Scientist: The target is SpaK, a surface presentation of antigens protein from Pandoraea: MNTSQDNHLVTRFREAMQGLLVDIGLSRPEVVDAFPAYELASDDGIKLTLSVDSEGVVTVQSHALALPDKCSTSILVSLLRQNRVGPSYPPIVTAIENTDEPGVVVCTQERLENLTKDHFLTLFQRLSDEARLIRQTLDSPLS

The starting antibody Fv, numbered sequentially along each chain, is: VH: QVQLLESGAELARPGASVKLSCKASGYTSIIYMIQWVRQRPGQGLEWIGAILPNSGLTRYSQKFKGKATLTADTSSSTASMQLSSLASEDSAVYYCARGLLIMEYWGQGTSVTVSS VL: DIQMTQSPSSLSASLGGKVTITCKANQDIRNMLAWYQHKPGKGPRLLIYYAYRLQSGISSRFSGSGSGRDYSFSISNLEPEDAATYYCLQFLNFVSTFGGGTKLEIK

Folding the sequences together gives this model.
């Protein structure tokens, strides 16, 4: 790991994110600054997390719900059908976290230099909509 | 439940200004826009503009630049649209709607009548 | 502003039939397109978003498709309450544009 390179990227990410959040009016208190990540939380339980990797790629992610103990095949098929490649860019991926307590997440990636305020607001809307759809899918009886 | 309550009907003279308001309640998102749409009699829907209340960021249809001015007051959860230099073609029903990109929730509509 | 050309401007159809309405954008709008129903005296009603996704609570008789610049909206098994004016709306880049509308009459 190149510590000097990582510190430079993290500084650029923080400066870009702080500028972006000020521009959309969310510098405080609606934003959780958990450096080197940012979290936006709503009262309805949708959380959006942004983080950057060593290549300058920003991951934008929403944790929709924990995977239920028993998950029917029809529910899993529904999640896969929502996880389609369409013409909207960047594509949104629905995945199960690779952890001890897996949850269903929706995520996308974008390069830091492409993450303008309009692009971010578009991604926020798209990810929030996908997360909401997943909650509806998981809450459906016998589905 | 998101509810949008618009101000009442307006009667105005040509050249005057009016200010329409839209109060949002029951919303749960920290990022949202209030958008404005009109329909003139016998015409289709026209998108006017949108405002992000927390920052005051606005976007306008090119047609309504200089005609419409959008503002918001987050302490009262109220968005407003001022229409200036009113003419007879501004007589219409004006809607506010809530949604960041997609207008999901709509107000009841406010009638503006411009007559001499 | 992105221009939307909606056709036809009006149409009549029989109960139980199917209609299709189209919208064409003057540039790629990347499926950032919604379809609305509007009846006199009421606010518009969202039916379809992201070109194909059915809004919660909307009948599956409504459907949308398309990509790029070309989009279609269909109503199958027409019912009397489907008489309304229908609009597409592009919402790319936060400056939205409605199509000209299609008035549907049920005969």
């Amino acid at each position: 790991m190149n510590t000097s390179q990582d510190n430079h990227l993290v500084t650029r990410f923080r400066e870009a994110m702080q500028g972006l959040l000020v521009d959309i009016g969310l510098s405080r208190p609606e934003v959780v600054d958990a450096f080197p990540a940012y979290e936006l939380a709503s009262d309805d339980g949708i959380k959006l997390t942004l983080s950057v990797d060593s290549e300058g790629v920003v991951t934008v992610q929403s944790h929709a719900l924990a995977l239920p103990d028993k998950c029917s095949t029809s529910i899993l098929v529904s999640l896969l059908r929502q996880n389609r490649v369409g013409p909207s860019y960047p594509p949104i991926v629905t995945a199960i976290e690779n952890t001890d307590e897996p949850g269903v997440v929706v995520c996308t990636q974008e390069r830091l230099e492409n993450l303008t305020k309009d692009h971010f607001l578009t991604l926020f809307q798209r990810l929030s909509d996908e997360a909401r759809l997943i909650r509806q899918t998981l809450d459906s009886p016998l589905s | 439940q998101v509810q949008l309550l618009e101000s009442g009907a307006e009667l105005a003279r040509p050249g005057a200004s009016v200010k329409l308001s839209c109060k949002a309640s029951g919303y749960t998102s920290i990022i949202y826009m209030i958008q404005w749409v009109r329909q003139r009699p016998g015409q289709g829907l026209e998108w006017i503009g949108a405002i992000l209340p927390n920052s005051g960021l606005t976007r306008y249809s090119q047609k309504f630049k200089g005609k419409a001015t959008l503002t918001a007051d987050t302490s009262s959860s109220t968005a407003s649209m001022q229409l200036s230099s009113l003419a007879s073609e501004d007589s219409a029903v004006y809607y506010c709607a809530r949604g960041l990109l997609i207008m999901e929730y709509w107000g009841q509509g406010t009638s503006v009548t411009v007559s001499s | 502003d992105i221009q939307m050309t909606q056709s036809p401007s009006s149409l009549s159809a029989s109960l139980g039939g199917k209609v299709t309405i189209t919208c064409k954008a003057n540039q790629d709008i990347r499926n950032m397109l919604a379809w609305y129903q509007h009846k006199p005296g009421k606010g518009p009603r969202l039916l379809i978003y992201y070109a194909y996704r059915l809004q919660s609570g909307i009948s599956s008789r409504f459907s949308g498709s398309g990509s790029g610049r070309d989009y279609s909206f269909s109503i199958s098994n027409l019912e009397p309450e489907d008489a309304a004016t229908y609009y597409c709306l592009q919402f790319l880049n936060f400056v939205s544009t409605f199509g000209g509308g299609t008035k549907l009459e049920i005969k």

Where does it sit?

Colleague: Mainly along the target helix carrying L121, Q125 and D129. VH also covers the target's I24 and L26, while VL reaches the loop around P87. Every structure and binding outcome here is computed, with no experiment behind it.

Scientist: Which way, if any, would VH S29F+S55G+L101S move binding?

Colleague: Sharply downward, by prediction. VH S55 lay against the target's I24, and L101 against T122 and Q125. Shrinking both could remove support, but the variant has no reliable placement to inspect.

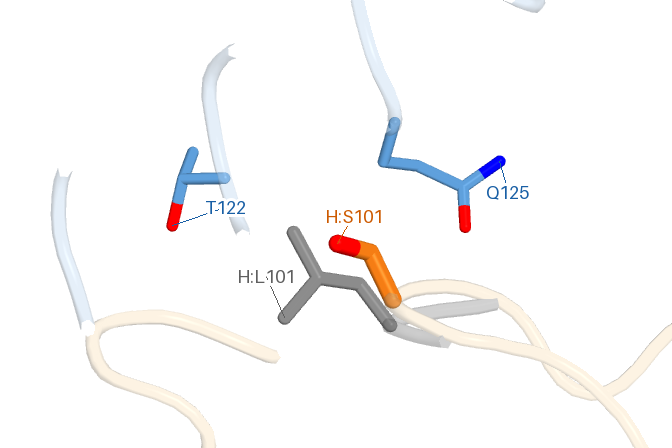
VH L101S overlaid on the earlier pose near T122 and Q125, with the old side chain gray, the new orange and the target blue. The close-ups each come from a single predicted structure, whose polar contacts are dashed; the description keeps to bonds found in a majority of the models.

Scientist: Is binding impaired by VH S29N?

Colleague: No, it's predicted to improve, so this becomes the template. Serine grazed the target's S42; the longer, still polar asparagine also grazes D44. Elsewhere, VL M32 meets the target's R126, which may contribute.

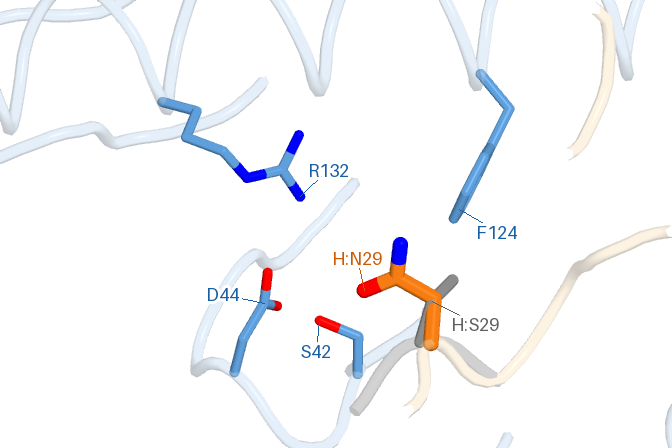
VH S29N near the target's S42, D44, F124 and R132.

Scientist: Does VH G99D with VL R30F+N31G bind less well than the template?

Colleague: No, better in the prediction, and all three replacements stay. VL F30 keeps arginine's backbone hydrogen bond to the target's S88. G31 only brushes P87, where asparagine rested, while VL Y52 and S67 settle against that proline, perhaps given room. VH D99 makes no lasting contact.

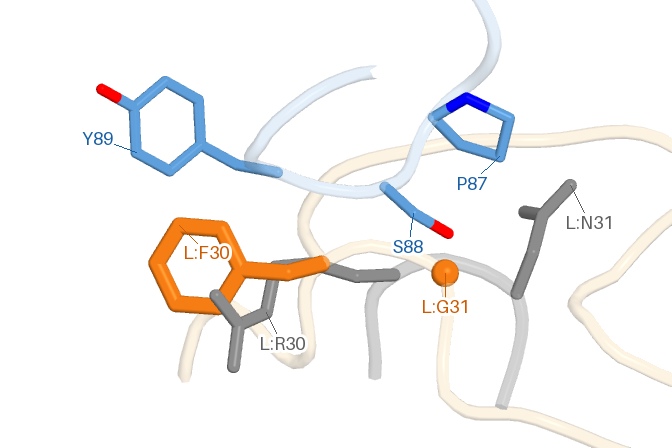
VL R30F+N31G beside the target's P87, S88 and Y89.

Scientist: Would you expect VH L101I+I102V with VL Y52R to loosen the hold?

Colleague: Yes, greatly. VL Y52 lay against the target's R84 and P87; arginine instead brings positive charge near R84, a plausible repulsion. VH I101 keeps leucine's partners, while V102 loses a faint touch on D129.

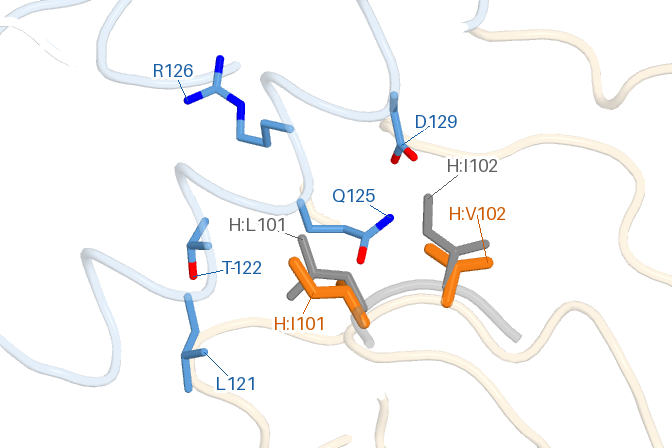
VH L101I+I102V near the target's T122, Q125 and D129.

Scientist: Would VH T28R+L57Y with VL F94I bind weaker or stronger?

Colleague: Roughly equally, by prediction, so the template stays. VH Y57 keeps the target's K117, adds L121 and hydrogen-bonds to D118, but the smaller VL I94 loses L121. These may cancel. VH R28, like threonine, only skims D43.

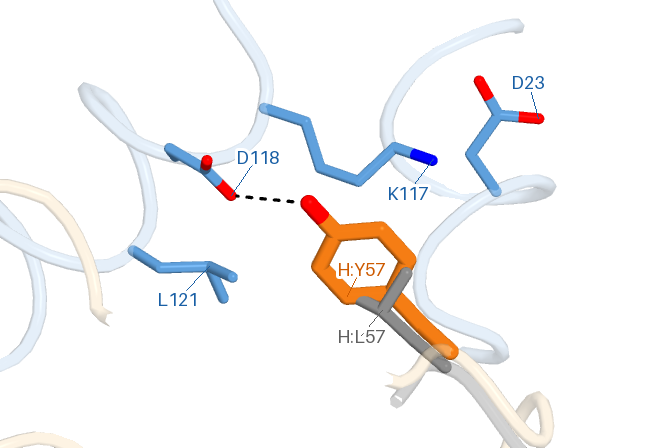
VH L57Y beside the target's K117, D118 and L121.

Scientist: In what direction would VL L92H+V95P move binding?

Colleague: Upward, in the model, giving a new template. Neither position steadily touches the target, before or after. Proline restricts the backbone and might reshape CDR-L3, an indirect effect. Contacts shift: VH I31 gains the target's F120 and VH L52 gains L121, which VL F94 loses.

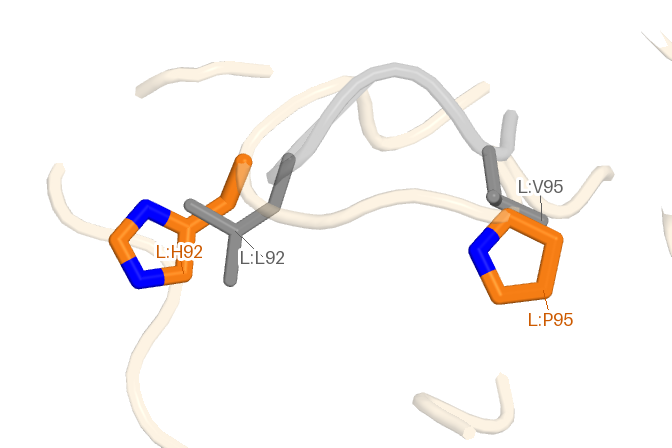
VL L92H+V95P, with no target residue close enough to draw.

Scientist: Does VH N29S+Y32K+P53L impair binding?

Colleague: No, predicted binding is enhanced, and we carry these forward. Restoring serine gives up a hydrogen bond that N29 had by now formed with the target's R132. Positions 32 and 53 remain without steady contact, but VH I31 gains L121 and VH S55 hydrogen-bonds to I24's backbone. The loops may simply sit better.

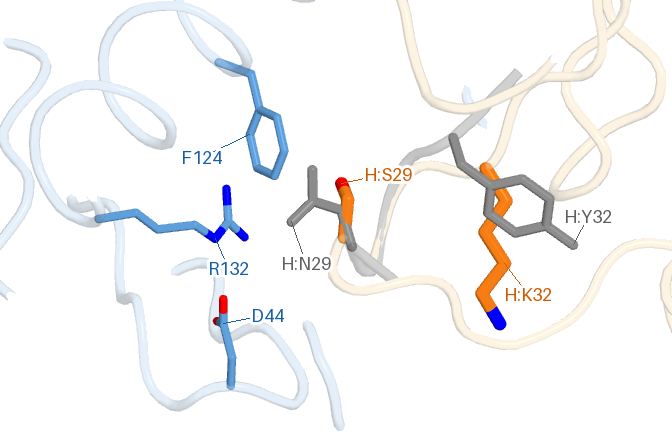
VH N29S+Y32K near the target's D44, F124 and R132.

Scientist: Does VH M33F+L52I with VL F30G bind less well?

Colleague: Yes, less well, as modelled. VL glycine gives up the ring against the target's Y89 and the backbone bond to S88, and VH I102 loses its bond to Q125. Those losses may outweigh VH I52 adding L121. VH F33 finds no steady partner.

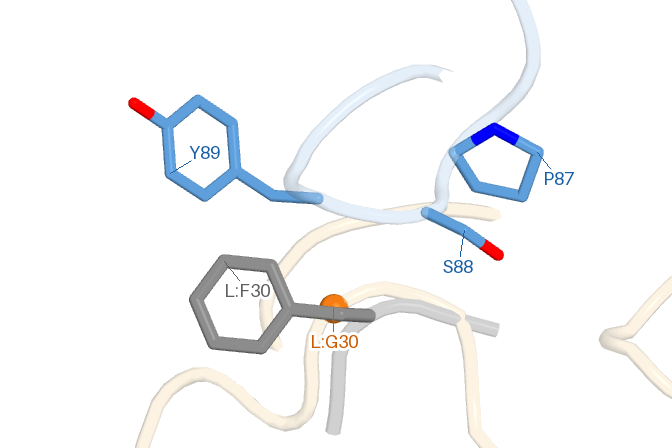
VL F30G beside the target's P87, S88 and Y89.

Scientist: Would VH I30T+L101V with VL Y49K loosen the hold?

Colleague: Yes, it's predicted to loosen. VH I30 touched the target's L26, E30, S42 and F124; the smaller, polar threonine meets only S42 and D43. That lost hydrophobic cover is a likely cost. VH V101 keeps leucine's contacts. VL K49 forms a salt bridge with D129, but VH E104 also approaches that like charge.

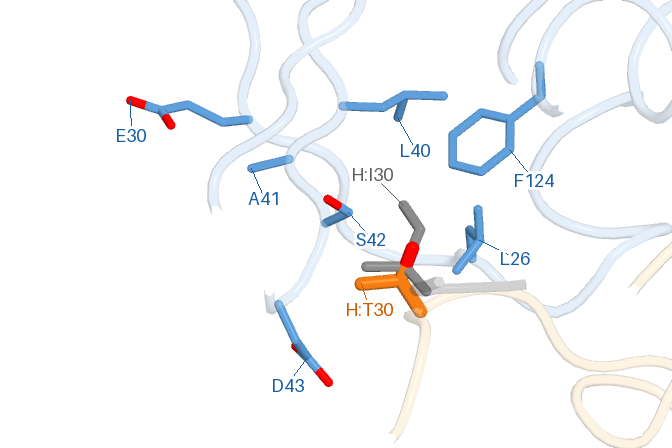
VH I30T near the target's L26, S42, D43 and F124.

Scientist: Weaker or stronger with VH T28S+L101F and VL Y50W?

Colleague: Much weaker, the prediction says. VH S28 loses threonine's backbone bond to the target's R132. VL W50 still hydrogen-bonds to D129 but no longer lies against it. VH F101 adds D118, though its bulk may disturb the fit. No single culprit can be identified.

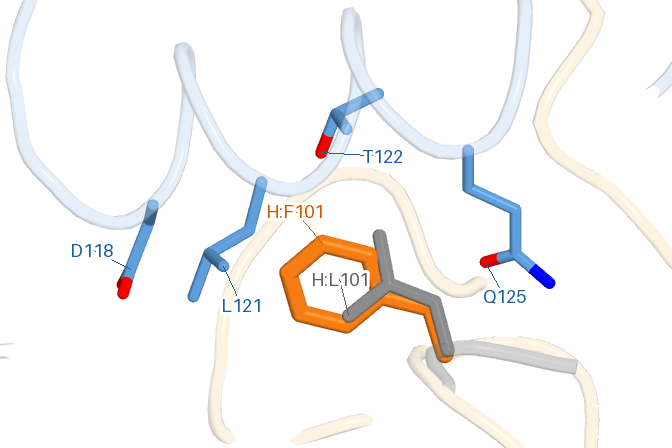
VH L101F among the target's D118, L121, T122 and Q125.

Scientist: Which way would VH L100V with VL Y50F move binding?

Colleague: Downward, as computed. VH V100 still meets the target's F124 and Q125. VL F50 stays against R126 and D129 and adds Q125, but lacks the hydroxyl that bonded to D129, the likeliest cost.

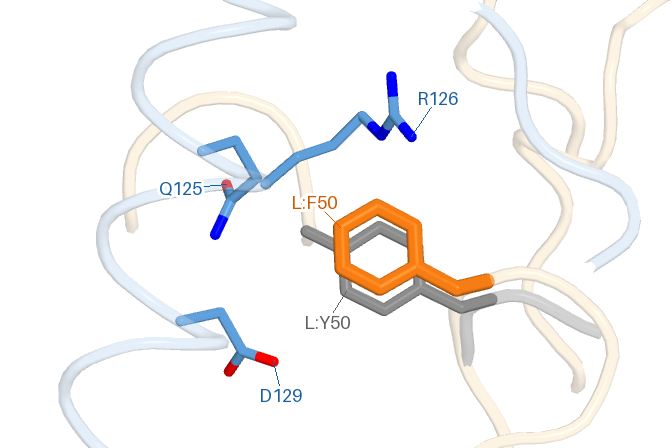
VL Y50F beside the target's Q125, R126 and D129.

Scientist: Is binding impaired by VL G31M?

Colleague: No, it's predicted to be preserved, and the template stands. Methionine rests on the target's P87 and S88, which glycine only brushed, but VL F30 loses its S88 bond and VL Y52 leaves P87. It looks like an even trade.

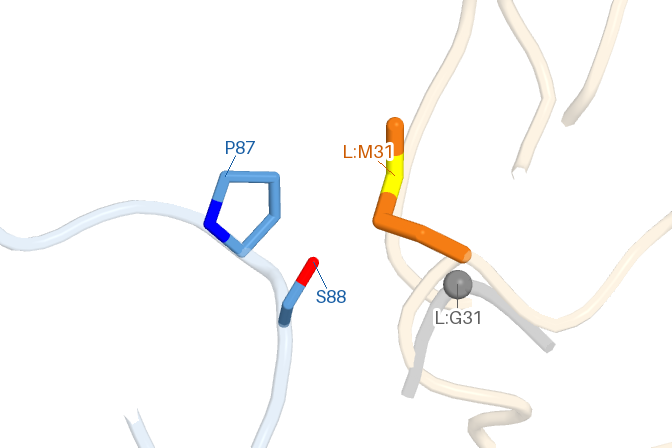
VL G31M beside the target's P87 and S88.

Scientist: Does VH I102K with VL F30M bind less well?

Colleague: Just as well, by prediction, so nothing changes. VH K102 keeps the backbone bond to the target's Q125 and adds a salt bridge with D129. VL M30 loses the S88 bond and only grazes Y89, perhaps offsetting that gain.

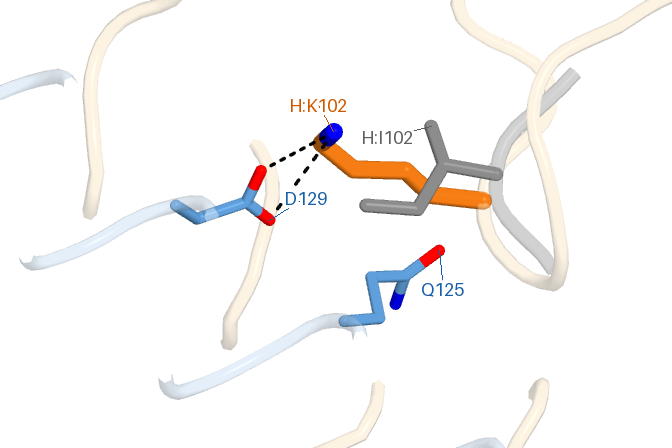
VH I102K beside the target's Q125 and D129.

Scientist: Would you expect VH L101S with VL R53Y to loosen the hold?

Colleague: Yes, severely. VH S101 keeps the backbone bond to the target's Q125 but loses leucine's contact with L121 and T122. VL Y53 stays on L133 while trading the E130 salt bridge for a neutral hydrogen bond. Either loss could matter.

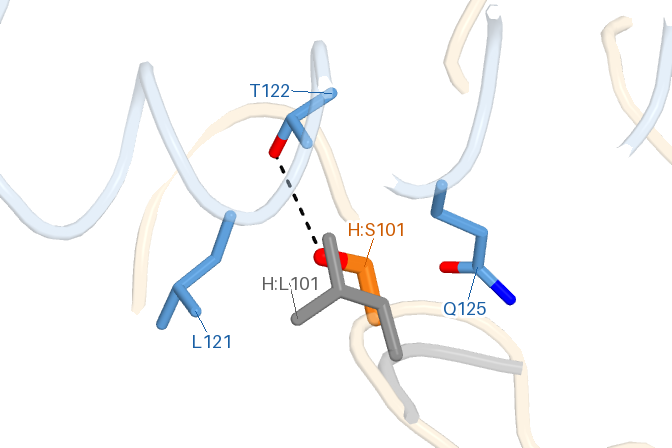
VH L101S near the target's L121, T122 and Q125.

Scientist: Which design comes out best?

Colleague: The one carrying VH Y32K+P53L+G99D and VL R30F+N31G+L92H+V95P, with a confidently modelled interface and predicted binding far above the start: VH: QVQLLESGAELARPGASVKLSCKASGYTSIIKMIQWVRQRPGQGLEWIGAILLNSGLTRYSQKFKGKATLTADTSSSTASMQLSSLASEDSAVYYCARDLLIMEYWGQGTSVTVSS VL: DIQMTQSPSSLSASLGGKVTITCKANQDIFGMLAWYQHKPGKGPRLLIYYAYRLQSGISSRFSGSGSGRDYSFSISNLEPEDAATYYCLQFHNFPSTFGGGTKLEIK

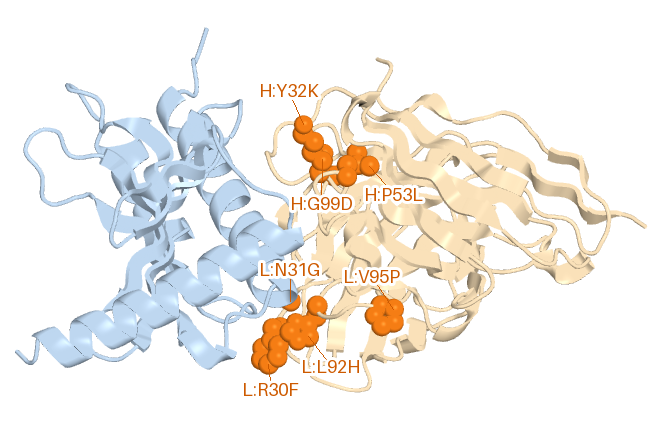
The final complex, target pale blue and binder pale orange, with side chains differing from the start as orange spheres.

Scientist: So what does this target want?

Colleague: The predictions favor hydrophobic side chains at VH I30, I31, L52, L100 and L101 over the target's I24, L26, L121 and F124. Around them, they favor VL Y50 hydrogen-bonding to D129, salt bridges from VL R53 to E130 and VH R59 to D118, and aromatic VL F30 and Y52 against Y89 and P87. Several gains involve positions without direct contact, suggesting loop shape matters too.

They argue against positive charge near the target's R84, a small polar residue at VH 30, and removing the VL Y50 hydroxyl. Every design replacing VH L101 also fares worse. These warnings all come from combined replacements, so each remains an inference.